# Reading the interface between a minibinder and FliS

## The starting design

The starting design is a helical minibinder of 72 residues, modelled against the flagellar secretion chaperone FliS from Bacillaceae. The structures and binding outcomes described here are computed rather than measured, with each outcome drawn from an assessment of the predicted interface.

Target sequence: MDFLTEEWIYQKNSQQLTALLYEGLMECLEEAIAAMKQKDHWKANKQLQKGNDILRRLGAGLRYDAGIIAHQLDALYNYMAERLIEANMKKDVTVAQEVLQLTTTIATAWNEALQNRALSAQASPKQKAAAYEQFITYGE

Starting binder sequence: SNDDDVELFVRLILILIKRYQKSGDEELKKILKKMLKTLKKLAKDDEEYKTIRDAFKKKFDNPAMKEFWNID

Here is the predicted structure of the unmutated complex.
């Protein structure tokens, strides 16, 4: 039974695919931003379209392992995809940079969860609340 | 874990609120409201949620943001 012997491989491949998709999205957004700053609209268009394809694949992967936040991540991926269409139509570097910031935030959290390095992993409830409050207050 | 999800949402909400204040994007407002509602479920207890919510409220204290703080 090839499917049964590959079940662990499919599950591991799904987690690895998600991480690779985040890396690919960050790379294509960085290249699109650089291209737009250099007025290379053909390269920018190609990279932003690739970013939209990656976002579509990320949304499709949410079905099984996203947990309680799956609906919100799906909505956020769709929002990001719409912003990339806007960035491409207007060649708007700022919109693309904001999508990159969102992507980097999500990718960092994904990698930290895999490595168990979350901000509040070892803190008491009071320490966690204070850490979040301080981050919000002084975060840019 | 829920701690990972809380941290992710705190970071994302901070970015998205700033974008909403600049753009007034109604779709972004809907996303933010749903994220805050989910954050309430993700937080360990009501005290953690209220601490986070009140920090956002204090940082983004203006009439346009008033409806974000009464999500129940």
């Amino acid at each position: 039974m090839d499917f049964l012997t590959e079940e662990w491989i499919y599950q591991k491949n799904s987690q690895q695919l998600t991480a690779l998709l985040y890396e690919g999205l960050m790379e294509c957004l960085e290249e699109a931003i650089a291209a737009m700053k250099q007025k290379d609209h053909w390269k920018a268009n190609k990279q932003l379209q690739k970013g939209n394809d990656i976002l579509r694949r990320l949304g499709a992967g949410l079905r099984y392992d996203a947990g309680i936040i799956a609906h919100q991540l799906d909505a956020l991926y769709n929002y990001m995809a719409e912003r990339l269409i806007e960035a491409n139509m207007k060649k708007d570097v700022t919109v693309a940079q904001e999508v990159l910031q969102l992507t980097t935030t999500i990718a960092t959290a994904w990698n930290e969860a895999l490595q168990n390095r979350a901000l509040s992993a070892q803190a008491s409830p009071k320490q966690k609340a204070a850490a979040y409050e301080q981050f919000i207050t002084y975060g840019e | 874990s829920n701690d990972d999800d809380v941290e992710l949402f705190v970071r994302l909400i901070l970015i998205l609120i700033k974008r909403y204040q600049k753009s007034g994007d109604e779709e972004l407002k809907k996303i933010l409201k749903k994220m805050l509602k989910t954050l309430k479920k993700l937080a360990k207890d009501d005290e953690e949620y209220k601490t986070i919510r009140d920090a956002f409220k204090k940082k983004f204290d203006n009439p346009a943001m008033k409806e974000f703080w009464n999500i129940d």

Helix 1 of the binder runs through the middle of the site. Its L8, F9, L12, I15 and L16 meet a largely nonpolar surface that includes target I69, L76, L102, I106 and A109, while its V6, V10 and L14 face the target stretch containing Y132, F135 and I136. Helix 2 lies along target I68, Q72, A75 and Y79, and helix 3 rests against target A129, E133 and I136. Salt bridges join binder D3, R19 and D25 to target K128, E98 and R83, respectively.

Each step makes one substitution in the binder and is compared with the current lead, which at first is the starting design.

## Helices 2 and 3

The first step is I31->F, and the modelled interaction gets much weaker. In helix 2, I31 sits against target A75 and Y79. With phenylalanine there, the binder can no longer be placed with confidence, so there are no new contacts to read. A plausible inference is that the rigid ring needs more room than this spot between helices offers.

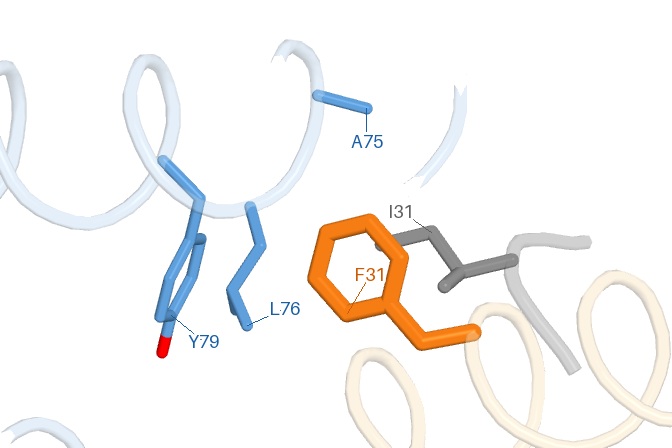
I31->F beside target A75, L76 and Y79, with the old side chain in gray, the new one in orange and target residues in blue. Only one of the repeated predictions is pictured each time, with dashes for its possible hydrogen bonds; only those that persist from model to model count as bonds in the text.

E48->K, in helix 3, is predicted to be neutral. The glutamate only grazes target K128 and Y132, and the lysine is just as loosely associated with target P125 and A129. Reversing a charge near K128 might seem important, but neither side chain engages the target closely, which probably explains the indifference. E48 stays.

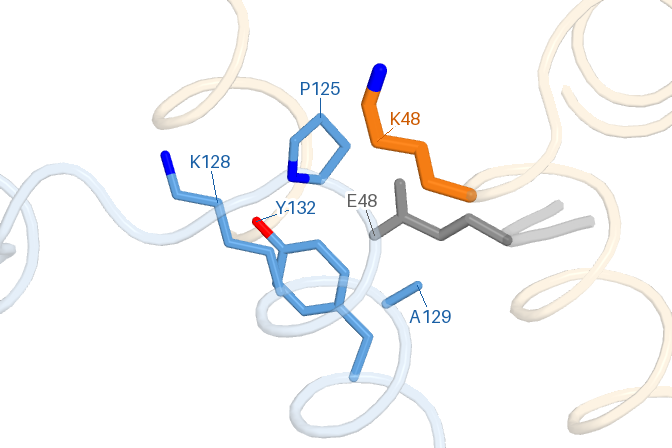
E48->K with target P125, K128, A129 and Y132.

Further along the same helix, D54->N leaves the predicted binding about where it was. Neither aspartate nor asparagine makes lasting contact with FliS, so removing the charge has little to act on, and the current lead is unchanged.

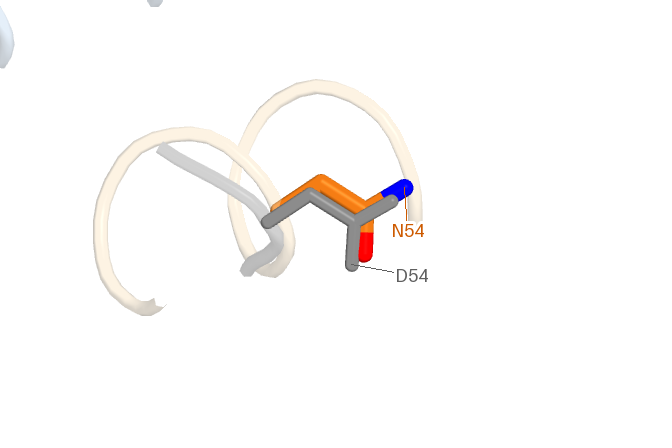
D54->N, with no target residue near enough to be drawn.

## Along helix 1

For L8->F, the predicted effect is negative. The leucine rests on target I106 and A109; the phenylalanine keeps these and also reaches target I69, L73 and W110. Touching more residues does not guarantee a better fit. The ring may crowd a space that suits leucine, although the contacts alone do not establish this.

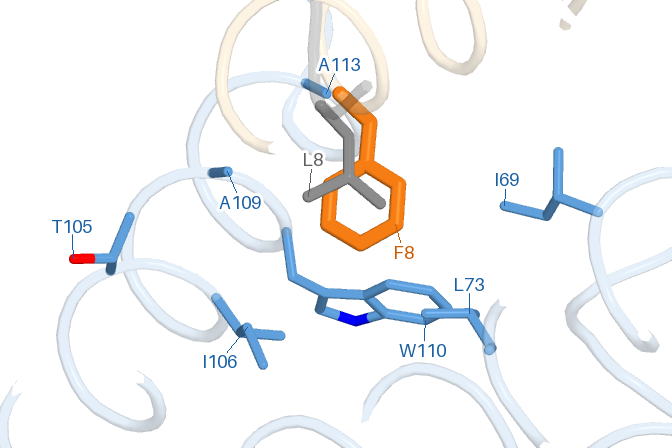
L8->F among target I69, L73, T105, I106, A109, W110 and A113.

The next step, R19->L, has no appreciable predicted effect. The arginine forms a salt bridge with target E98 but also lies near the like charge of target R83. Leucine still touches E98 while giving up both the attraction and the repulsion, which may roughly cancel. The bridge from binder D25 to target R83 disappears too. The current lead keeps R19.

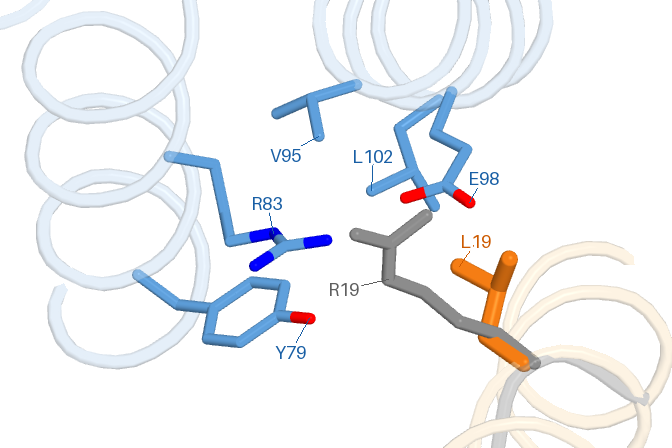
R19->L with target Y79, R83, V95, E98 and L102.

V6->F is predicted to be strongly deleterious. The small valine lies against target Y132, whereas the phenylalanine variant yields no reliable arrangement of the complex. Aromatic rings can pair favorably, but only when there is space for them. Here the likely reading is that helix 1 approaches Y132 too closely to admit a larger side chain.

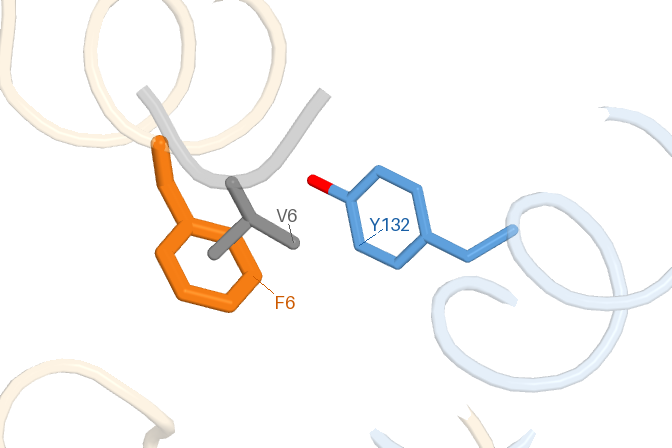
V6->F next to target Y132.

With F9->Y, the modelled interaction becomes far weaker. The phenylalanine contacts target I69 and Q72, and so does the tyrosine, although binder T38 loses its packing against Q72. These modest changes hardly explain so large a drop. The only chemical addition is a hydroxyl, which may be hard to fit, or hard to supply with a hydrogen bond partner, in this environment.

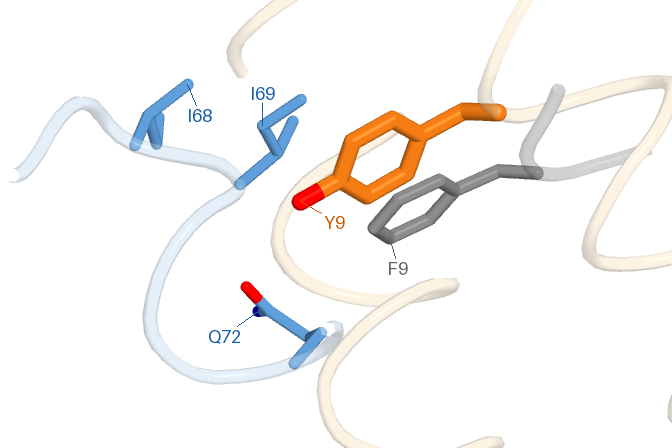
F9->Y with target I68, I69 and Q72.

At the same position, F9->N also has a large negative predicted effect. Asparagine keeps the contact with target I69 but loses the one with Q72. It replaces a broad nonpolar ring with a short polar amide, so it probably fills the space poorly while also paying to shed its water.

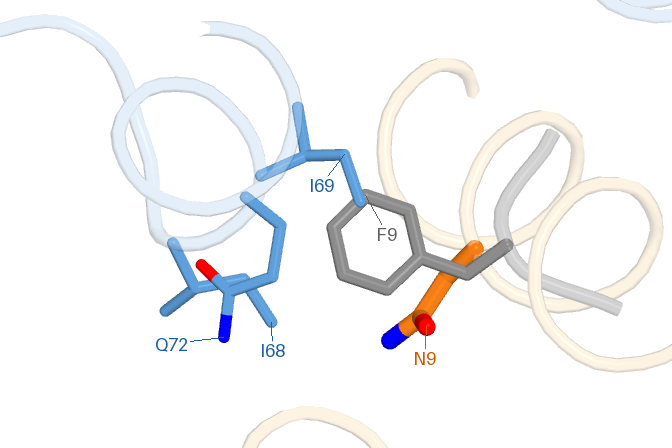
F9->N with target I68, I69 and Q72.

R19->N is predicted to be neutral. Like leucine, asparagine stays in touch with target E98 without the salt bridge or the repulsion from target R83, and binder D25 again loses its bridge to R83. Since charged, nonpolar and polar side chains fare alike, position 19 appears tolerant. The substitution is not carried forward.

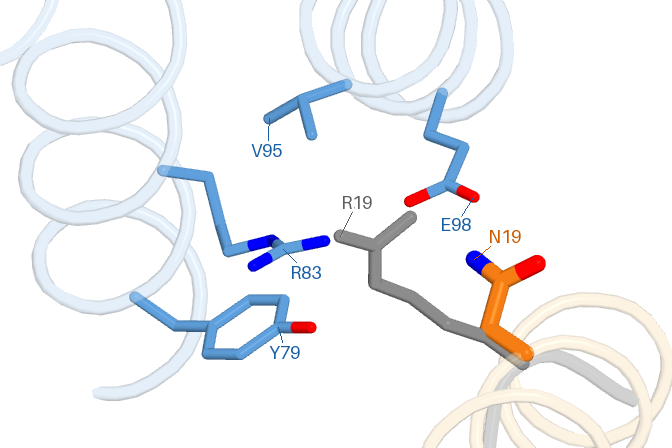
R19->N with target Y79, R83, V95 and E98.

## Charged positions and the helix 1 face

K44->A, in helix 2, makes the modelled interaction weaker. The lysine sits near target K128, a pairing of like charges, and the alanine has no steady contact with FliS. Removing a repulsion would ordinarily help, so the local contacts do not explain this result. Elsewhere, binder E7 loses its hold on target L119, but that also happens in the neutral E48->K step and is an unconvincing cause.

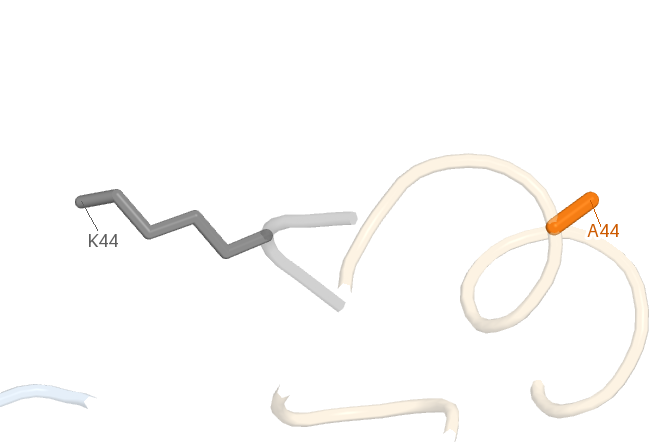
K44->A, with the old binder laid onto the new pose and no target residue close enough to be drawn.

Back in helix 1, the predicted effect of R11->H is negative. Arginine lies along target T105 and F135. Histidine keeps F135, exchanges T105 for A109 and forms a hydrogen bond with target E112, while binder F9 loses contact with target Q72. The new bond evidently does not compensate, perhaps because a long, flexible, positively charged side chain suits this spot near E112 better than a short, mostly uncharged ring.

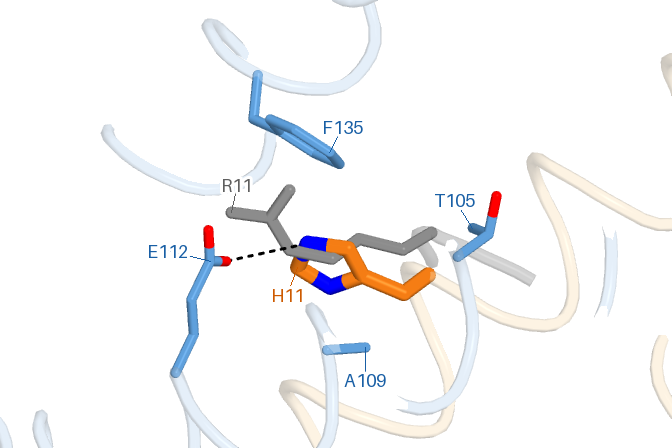
R11->H with target T105, A109, E112 and F135.

After D3->S, the modelled interaction is essentially unchanged. The aspartate's salt bridge with target K128 gives way to a hydrogen bond from serine to the same lysine, and a backbone hydrogen bond to target Y132 appears. A small polar residue seems able to do this job without a charge. D3 remains in the current lead.

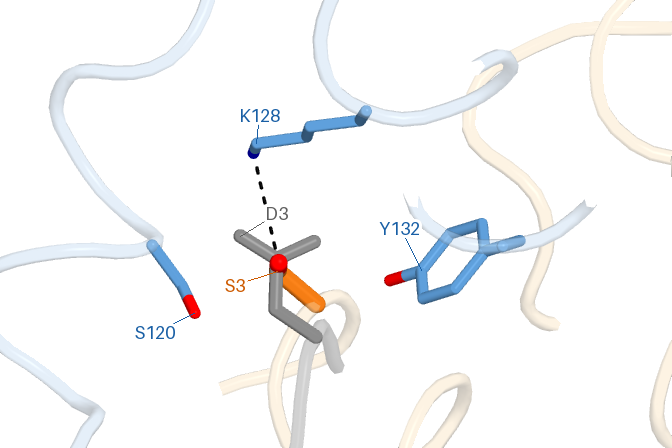
D3->S with target S120, K128 and Y132.

D25->F, in the loop after helix 1, is predicted to be deleterious. The salt bridge with target R83 is replaced by contact between the new ring and target Y79. Losing the bridge may not be the whole story, since both substitutions at position 19 lose it with no net cost. Aspartate often supports turns and helix starts, and a bulky nonpolar residue may suit this loop less well.

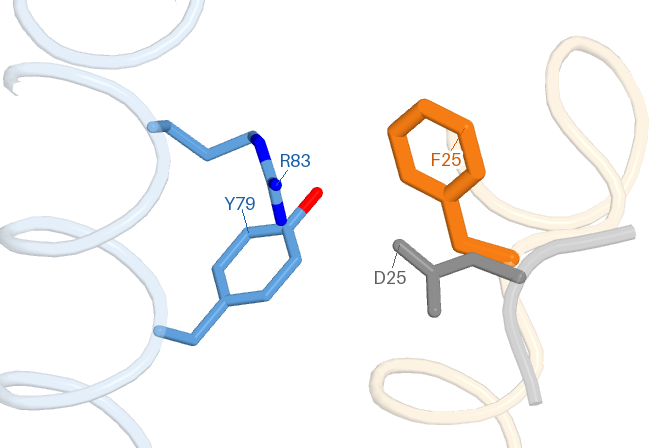
D25->F with target Y79 and R83.

F9->H weakens the modelled interaction sharply. Histidine retains target I69 but loses Q72, and binder T38 no longer packs against Q72 either. Tyrosine, asparagine and histidine differ in size and shape, yet all bring polar atoms to position 9. Their shared outcome suggests that this site favors a wholly nonpolar side chain, and that being aromatic is not enough.

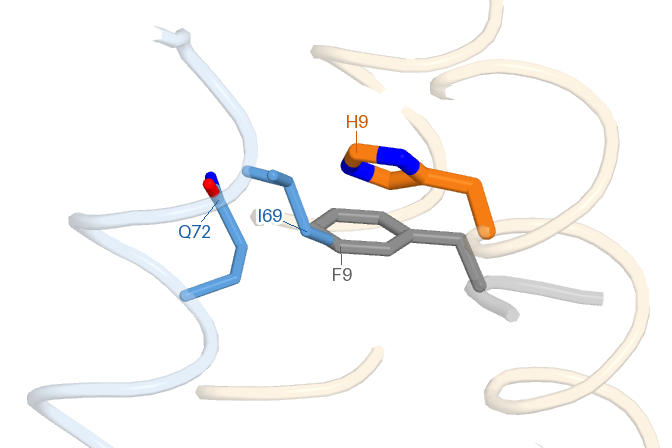
F9->H with target I69 and Q72.

## The N-terminal end, helix 3 and the margins

D4->F, near the start of helix 1, is predicted to be beneficial. The aspartate touches only target A113, whereas phenylalanine spreads across target W110, A113, L114 and R117. Binder L8 also comes into contact with W110. The ring probably helps by covering a largely hydrophobic patch that a short, charged side chain leaves unused. This design becomes the current lead, and F4 is carried forward.

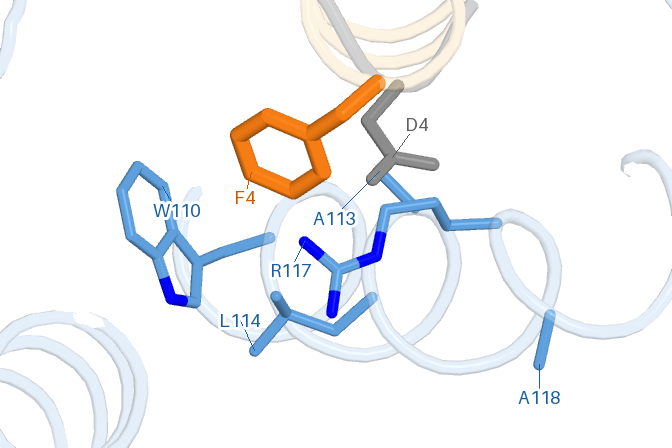
D4->F with target W110, A113, L114, R117 and A118.

On that background comes E48->M, and the modelled interaction gets stronger. In the current lead the glutamate contacts target A129; methionine keeps that contact and adds target Y132. Binder F9 gains target I68 and binder L8 and L12 gain target I69, though a few contacts elsewhere fade, including that of binder V10 with Y132.

Lysine made no difference at this position earlier, so merely removing the negative charge is an unlikely explanation. A flexible, nonpolar side chain more plausibly settles against the alanine and the tyrosine ring in a way that neither charged residue does. The current lead now carries both F4 and M48.

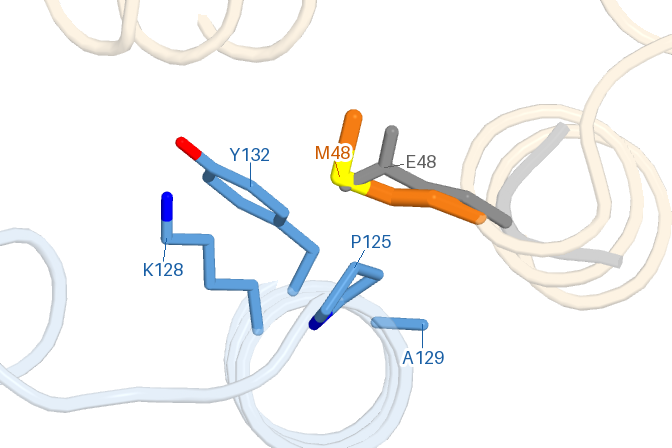
E48->M with target P125, K128, A129 and Y132.

The next step, F4->D, has a strongly negative predicted effect. It restores the original aspartate while leaving M48 in place. Contacts with target W110 and L114 vanish, and only a glancing approach to A113 remains. This reversal isolates position 4 and supports the inference that covering the hydrophobic patch matters, even with methionine at 48. F4 is retained.

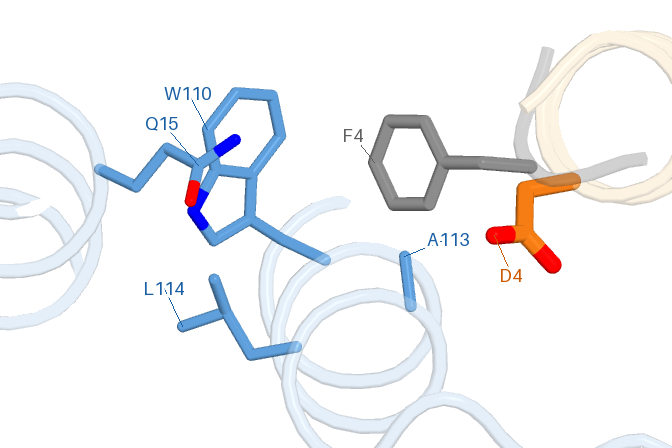
F4->D with target Q15, W110, A113 and L114.

S23->T, at the far end of helix 1, is predicted to be neutral. Neither side chain engages the target in a sustained way, so the extra methyl group has no FliS surface to cover. The current lead keeps its serine.

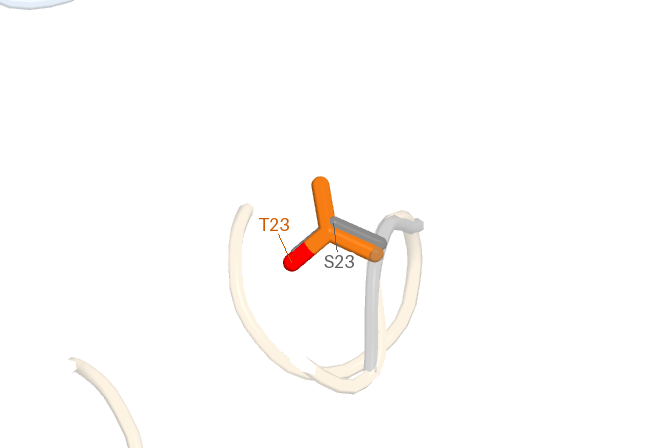
S23->T, with no target residue within drawing range.

For S1->D, the predicted effect is negligible. The serine makes no stable contact, while the aspartate lies against target R117 and forms a salt bridge with it. An ion pair at a mobile chain end competes with water and restricts motion, which may be why it adds so little. It is not adopted.

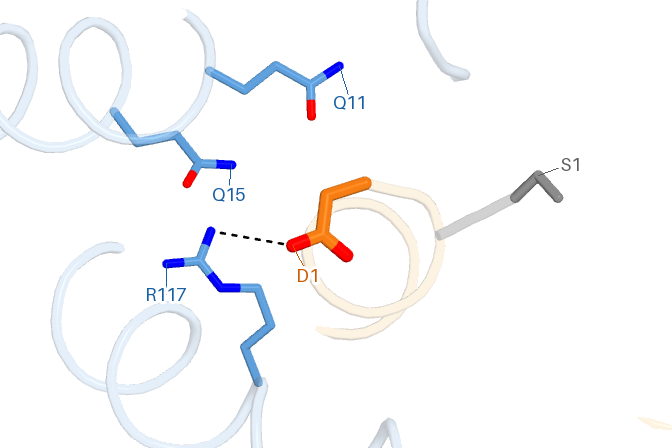
S1->D with target Q11, Q15 and R117, the old binder laid onto the new pose.

## The complex as a whole

The best design overall combines D4->F and E48->M. Its modelled interaction is much stronger than that of the starting design, and its interface is predicted with confidence.

Final binder sequence: SNDFDVELFVRLILILIKRYQKSGDEELKKILKKMLKTLKKLAKDDEMYKTIRDAFKKKFDNPAMKEFWNID

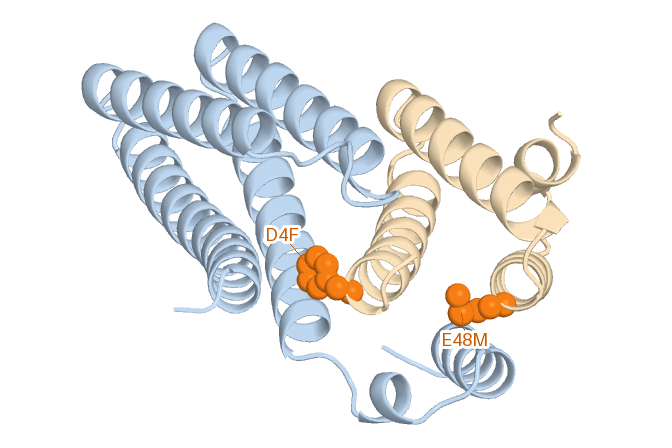
The whole final complex, with the target in pale blue, the binder in pale orange and the side chains that differ from the start as orange spheres.

## What FliS wants from a binder

The predictions favor a closely fitted, mostly nonpolar helix 1. They favor phenylalanine at binder position 4, over target W110, A113 and L114, and at position 9, against target I68, I69 and Q72. Smaller aliphatic residues are preferred to phenylalanine nearby: valine at 6 against target Y132, and leucine at 8 against target I69, A109 and W110. On the flanking helices, they favor isoleucine at 31, against target A75, L76 and Y79, and methionine at 48, against target A129 and Y132. Binder V10, L12, L16, I52 and F56 also contribute nonpolar contacts in the model, but no step tests them.

Among the charged positions, the predictions favor keeping binder R11, which forms a salt bridge with target E112 in the final model, and D25, which there hydrogen bonds to target Y79. Binder K44 is also preferred to alanine, for reasons that remain unclear. Positions 1, 3, 19, 23 and 54 tolerate the substitutions tried, and the salt bridge added at position 1 brings no predicted gain.

What the predictions disfavor is polar atoms at position 9, a return to aspartate at position 4, and phenylalanine at 6, 8, 25 or 31. Added nonpolar surface appears to pay where the target offers an uncovered patch with room to receive it.